Engineer: A tyrosine sits between an aspartate and a histidine on a helix of our target, an HPt domain-containing protein from Flavobacterium. The binder is a nanobody, numbered sequentially along its chain.

Target: MEKPNIEYINKLSRNEEVIKQKFIAVLKFELPIEVDAYYVSLHLKKWPQTMECIHKLKHKIAILGLENSYHLADEYEKSDPGSRKDLQLAFEKTLTLMLHFVNGI

Starting binder: QVQLVESGGGLVQAGGSLRLSCAASGITLSINHNAWYRQDPGKQRALVARILIGKTTLYDDSVKGRFTISRDNAKNTVHLQMNSLKPEDTAVYYCNAYDLLRGEEYWGQGTQVTVSS

In silico complex, binder last:
């Protein structure tokens, strides 16, 4: 099972602890806000807004090294209504895994 | 095992206030969606208020401006502050949590709110 990690954050920060902690702090602040915006868009049933939210969250998926989940999120963003439910469930599991991981670092 | 335990219901006069509390064990509320629902006799449970992971709140139109949902992540509790109560708010209120990871929904036992005219 694919797991979130900070390898990309280590690379971006060039392993400088102060810079690494700044990236982590931004992630801890932004992820819950972006996840909330996604779920609000679902509540409002506004798919174009949902697509925008998915697009933003793909960036965070990539930062956390979740390559397979990134491709699934891209497929979800481009999905038609008939195939959307399974993609949505998998995407939302990814969001939950990210929240768990970020809360624990 | 997940447990949700509601408290704070009771009898109150119209115009009064009540604060409902829901204590959770076996589930972390801060990484899941939490809600309060109400059930009238013979009817299905209806959403009253929901609080999202980042603490964004959503309300049924009938309670906007009167009810406030909140979550205390440190105590693993969710609350419903009910102000300006009306007789039509009389119902059994249920705490609800949705475990996003497992795809499972959990309910408390319910707490009776009775608003007299």
């Amino acid at each position: 099972m694919e797991k979130p990690n900070i390898e990309y954050i280590n690379k971006l920060s060039r392993n400088e602890e102060v810079i690494k902690q700044k990236f982590i702090a931004v992630l801890k602040f932004e992820l819950p806000i972006e996840v909330d915006a996604y779920y609000v868009s679902l509540h409002l049933k506004k798919w174009p807004q949902t697509m925008e939210c998915i697009h933003k969250l793909k960036h965070k998926i990539a930062i956390l090294g979740l390559e397979n989940s990134y491709h699934l999120a891209d497929e979800y963003e481009k999905s038609d209504p008939g195939s959307r439910k399974d993609l949505q469930l998998a995407f939302e599991k990814t969001l939950t895994l990210m929240l768990h991981f970020v809360n624990g670092i | 095992q997940v447990q949700l335990v509601e408290s704070g219901g009771g009898l109150v006069q119209a115009g009064g206030s009540l604060r409902l509390s829901c204590a959770a064990s076996g589930i972390t509320l801060s990484i899941n969606h939490n809600a309060w629902y109400r059930q009238d006799p013979g009817k299905q449970r209806a959403l009253v208020a929901r609080i999202l992971i980042g603490k964004t709140t959503l309300y049924d139109d009938s309670v906007k401006g009167r009810f406030t949902i909140s979550r205390d992540n440190a105590k693993n509790t969710v609350h419903l502050q009910m102000n300006s109560l009306k007789p039509e708010d009389t119902a059994v209120y249920y705490c609800n949590a949705y475990d996003l990871l497992r795809g499972e929904e959990y309910w408390g036992q319910g707490t009776q709110v009775t608003v007299s005219s």

Analyst: Every structure and outcome here is a model's prediction, not a measurement. Each trial is compared with the parent sequence, the best design up to that point.

Engineer: Does L58V, in the binder's CDR2, weaken or strengthen predicted binding?

Analyst: It weakens it. Neither version settles reliably on the target, so contacts cannot explain why.

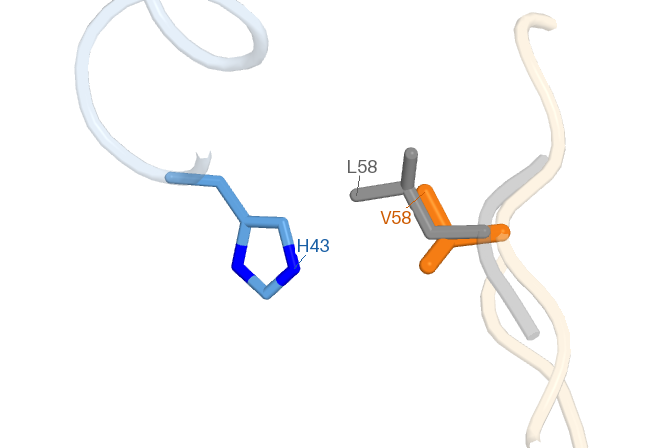
L58V near target H43, with the old side chain gray, the new one orange and target residues blue. Throughout, dashed lines are the polar contacts of just the one model drawn; the text counts only contacts that most of the models share.

Engineer: Summarise the consequence of L101Y, in CDR3.

Analyst: Enhanced binding is predicted, and the edit is kept. The binder, previously hard to place, now rests Y101 against target T96. The broad aromatic ring may offer the helix more surface than leucine does.

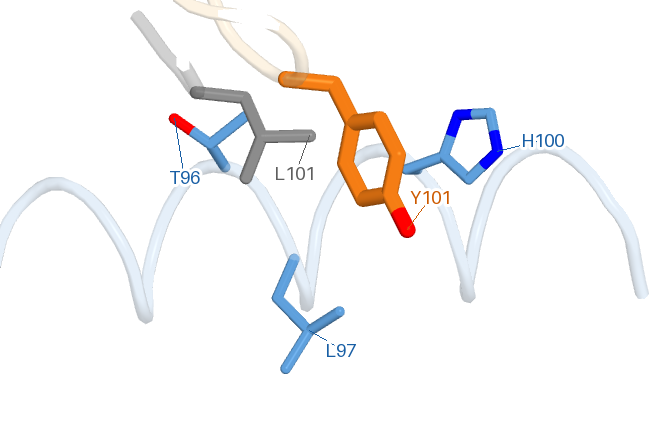
L101Y with target T96, L97 and H100.

Engineer: Tell me what L100A, next door, does to affinity.

Analyst: It raises predicted affinity greatly and joins the parent sequence. Binder L100 lies against target T96, whereas A100 meets E92, and binder I31 gains contact with target L99. Removing bulk probably lets the binder seat differently.

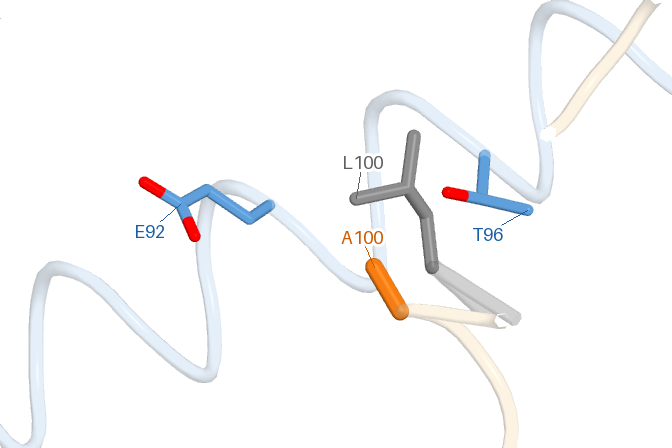
L100A with target E92 and T96, the old binder laid onto the new pose.

Engineer: Is binding diminished in the H33Y variant?

Analyst: Yes, sharply, in the model. H33, in CDR1, leans on target Y39, and with tyrosine there the binder has no dependable placement. The larger ring may not fit.

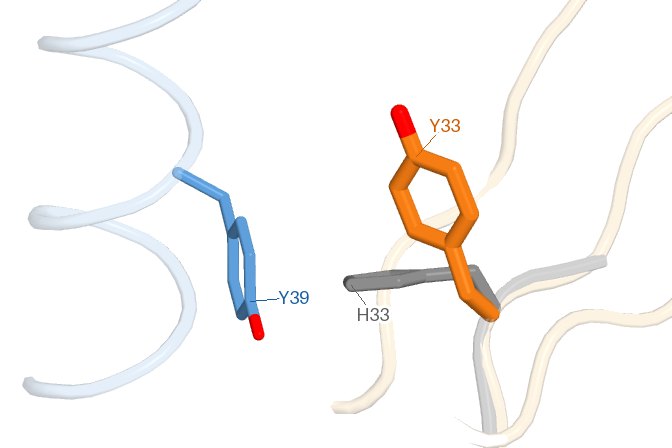
H33Y with target Y39, the variant laid onto the earlier design's pose.

Engineer: Does L52I, in CDR2, confer improved recognition?

Analyst: No, predicted recognition is much worse. Binder L52 nestles against target D36 and Y39, but the variant finds no clear binding arrangement. Isoleucine is the same size, so its branching next to the backbone is the likely problem.

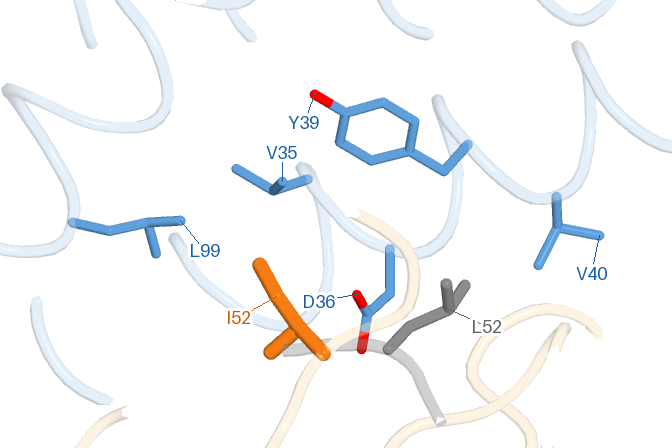
L52I with target V35, D36, Y39, V40 and L99.

Engineer: Does L58N weaken or strengthen binding?

Analyst: It weakens predicted binding severely. Binder L58 now lies against target H43, and with asparagine the whole placement becomes uncertain. A short polar side chain may be unable to replace that contact.

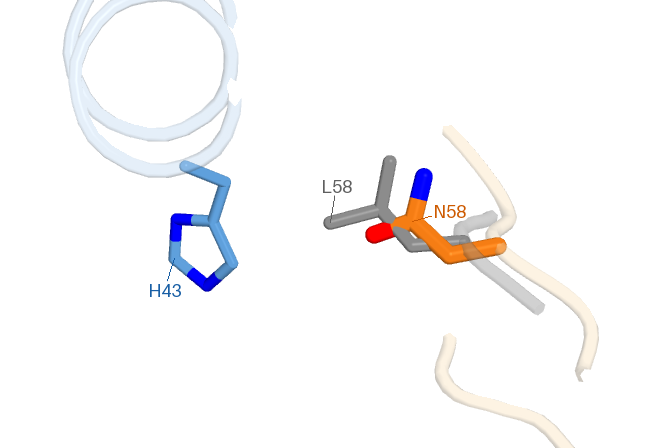
L58N with target H43.

Engineer: Summarise the consequence of A100G.

Analyst: Reduced binding is expected. Binder A100 sits against target E92, while glycine only grazes K93 and T96. Losing the methyl group probably costs packing and loosens the loop.

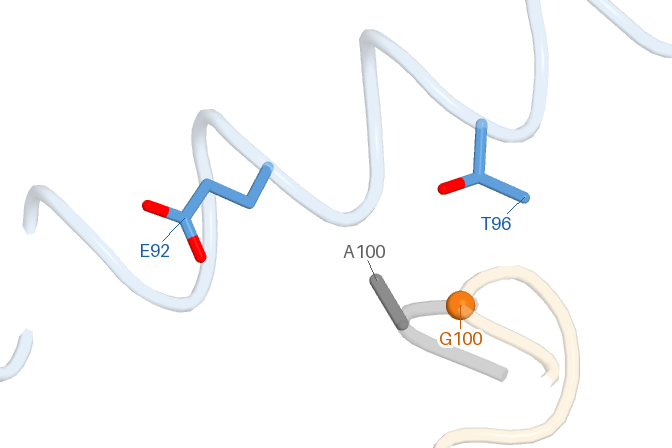
A100G with target E92 and T96.

Engineer: What does A100S do to affinity?

Analyst: It lowers predicted affinity. Serine touches target E92 just as alanine does, so the contacts don't explain the loss. Alanine stays.

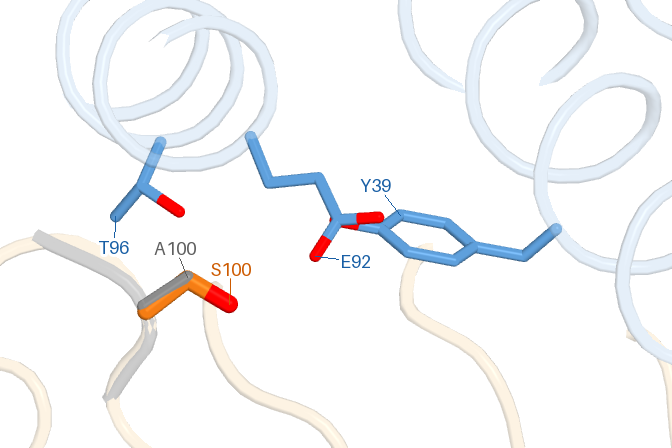
A100S with target Y39, E92 and T96.

Engineer: Is binding diminished with I53S, in CDR2?

Analyst: No, the model has it enhanced, and the edit is carried forward. Binder I53 makes a backbone hydrogen bond to target D36 and presses on L99, while serine only brushes V35, D36 and L99. Those lighter contacts don't account for the gain, though a small residue may ease crowding.

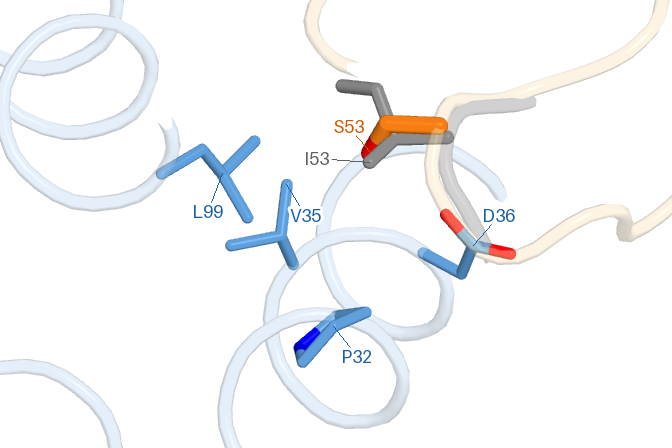
I53S with target P32, V35, D36 and L99.

Engineer: Does S30Y, in CDR1, improve recognition?

Analyst: No, predicted recognition is essentially unaffected. Binder S30 hardly reaches target N103, whereas tyrosine lies against it and forms a hydrogen bond. Binder S53 also gains a backbone hydrogen bond to target D36. The added contacts bring no clear benefit, so S30 remains.

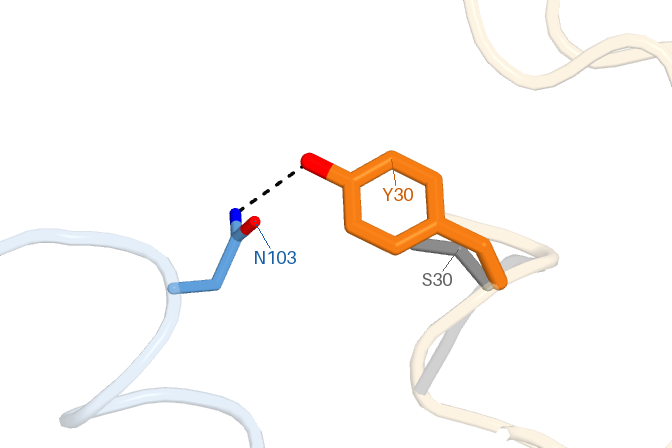
S30Y with target N103.

Engineer: With S53 in the parent sequence, does L52I weaken or strengthen binding?

Analyst: It again weakens predicted binding drastically. Leucine's contacts with target D36 and Y39 give way to an unsettled complex, so a smaller neighbour does not make isoleucine acceptable.

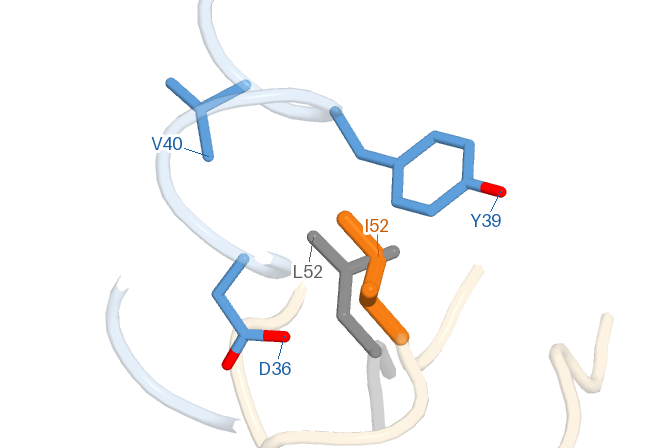
L52I with target D36, Y39 and V40.

Engineer: Summarise the consequence of L58V on the present parent sequence.

Analyst: Computed binding is about unaltered, and the edit is not kept. Valine gives up leucine's contact with target H43, and binder L52 loses touch with Y39. Valine is unfavourable in the starting design but tolerated here, perhaps because the rest of the interface now holds the binder in place.

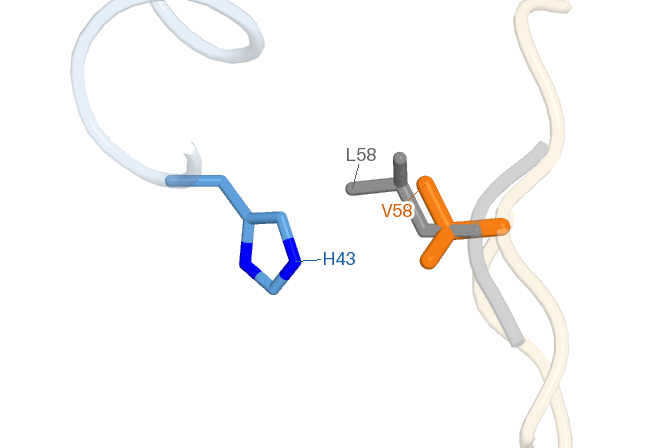
L58V with target H43.

Engineer: Tell me what L58E does to affinity.

Analyst: It raises predicted affinity and enters the parent sequence. Glutamate keeps leucine's packing against target H43 and adds a hydrogen bond. Binder R50 also comes to rest on H43 and hydrogen bond with it, although L52 loses its Y39 contact. Glutamate plausibly combines a reach and polarity that valine and asparagine cannot offer.

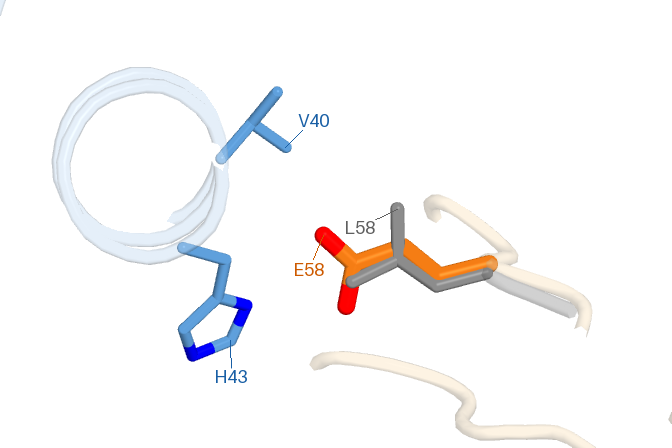
L58E with target V40 and H43.

Engineer: Is binding diminished in the S53K variant?

Analyst: Yes, heavily, by prediction. Binder S53 skims target V35, D36 and L99, and with lysine the model cannot place the binder reliably. Despite the nearby acid, a long charged chain probably suits this partly hydrophobic spot poorly.

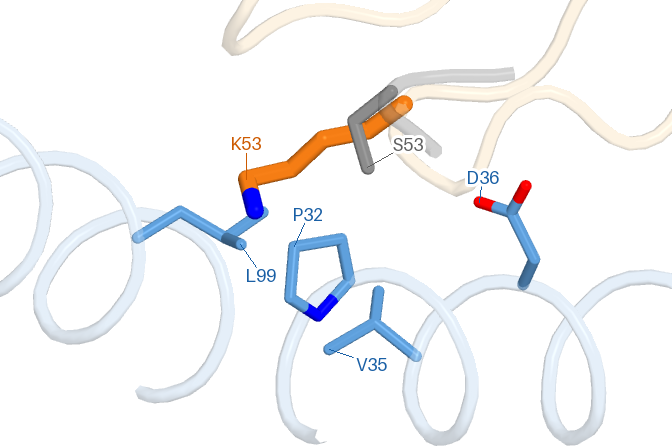
S53K with target P32, V35, D36 and L99, the variant laid onto the earlier design's pose.

Engineer: Does E58P confer improved recognition?

Analyst: No, modelled recognition worsens greatly. Glutamate's hydrogen bond and packing with target H43 go, along with any well-defined complex. Proline cannot supply that side-chain bond and may also distort the binder's strand.

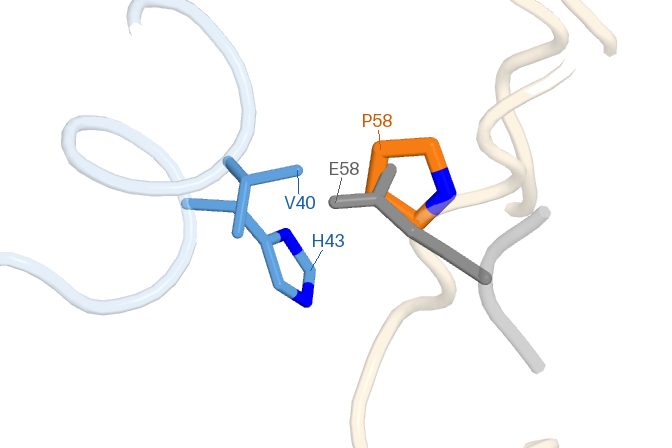
E58P with target V40 and H43.

Engineer: Does R50N, in CDR2, weaken or strengthen binding?

Analyst: Neither; predicted binding is roughly steady. Binder R50 lies against target H43 and hydrogen bonds to it, while asparagine makes only glancing contact. Arginine's bond therefore looks dispensable, but the parent sequence stays as it is.

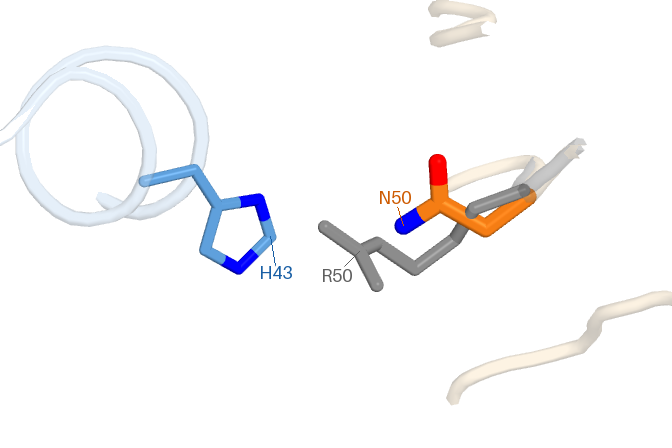
R50N with target H43.

Engineer: Summarise the consequence of L52Y.

Analyst: Little change in binding is predicted, so leucine stays. Binder L52 touches target D36, whereas tyrosine spans D36, Y39, V40 and H43 and hydrogen bonds to H43. Binder S53 gains a hydrogen bond to D36, but R50 and E58 lose theirs to H43. The gains and losses may cancel.

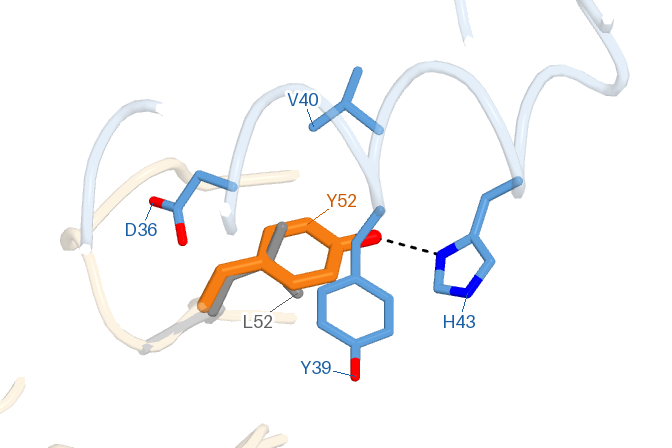
L52Y with target D36, Y39, V40 and H43.

Engineer: Which design comes out best overall?

Analyst: The one carrying I53S, L58E, L100A and L101Y. It is predicted to bind far better than the start, with an interface the model is confident about.

Final binder: QVQLVESGGGLVQAGGSLRLSCAASGITLSINHNAWYRQDPGKQRALVARILSGKTTEYDDSVKGRFTISRDNAKNTVHLQMNSLKPEDTAVYYCNAYDAYRGEEYWGQGTQVTVSS

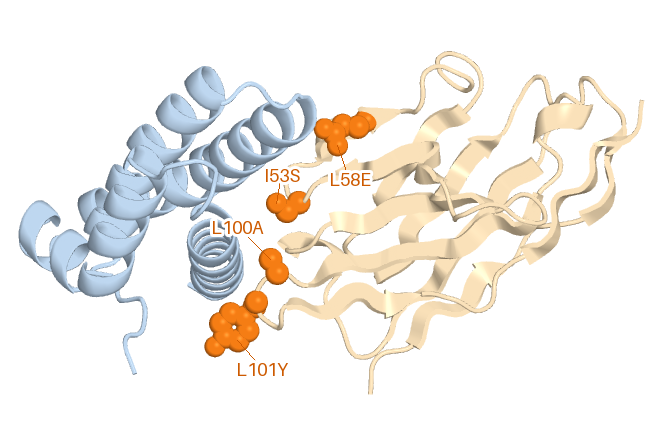
The whole final complex, with the target pale blue, the binder pale orange and the side chains that differ from the start as orange spheres.

Engineer: What does this target want from a binder?

Analyst: The predictions favor CDR2 gripping one helical stretch. Target D36 takes backbone hydrogen bonds from binder G54, K55 and T56, plus a further bond from T56 and packing from L52. Target H43 pairs with binder E58 and the more replaceable R50, and target Y39 supports binder H33. Along the other stretch, binder A100 meets target E92, Y101 covers K93, T96 and L97, and I31 lies on L99 and H100.

The favored side chains are a long hydrogen-bond acceptor at binder position 58, a small residue at 53, alanine at 100 and an aromatic ring at 101, with histidine kept at 33 and leucine or tyrosine at 52. The predictions argue against tyrosine at 33, isoleucine at 52, lysine at 53, asparagine or proline at 58, and leucine, glycine or serine at 100. Extra contacts alone, as with tyrosine at 30 or 52, need not improve predicted binding.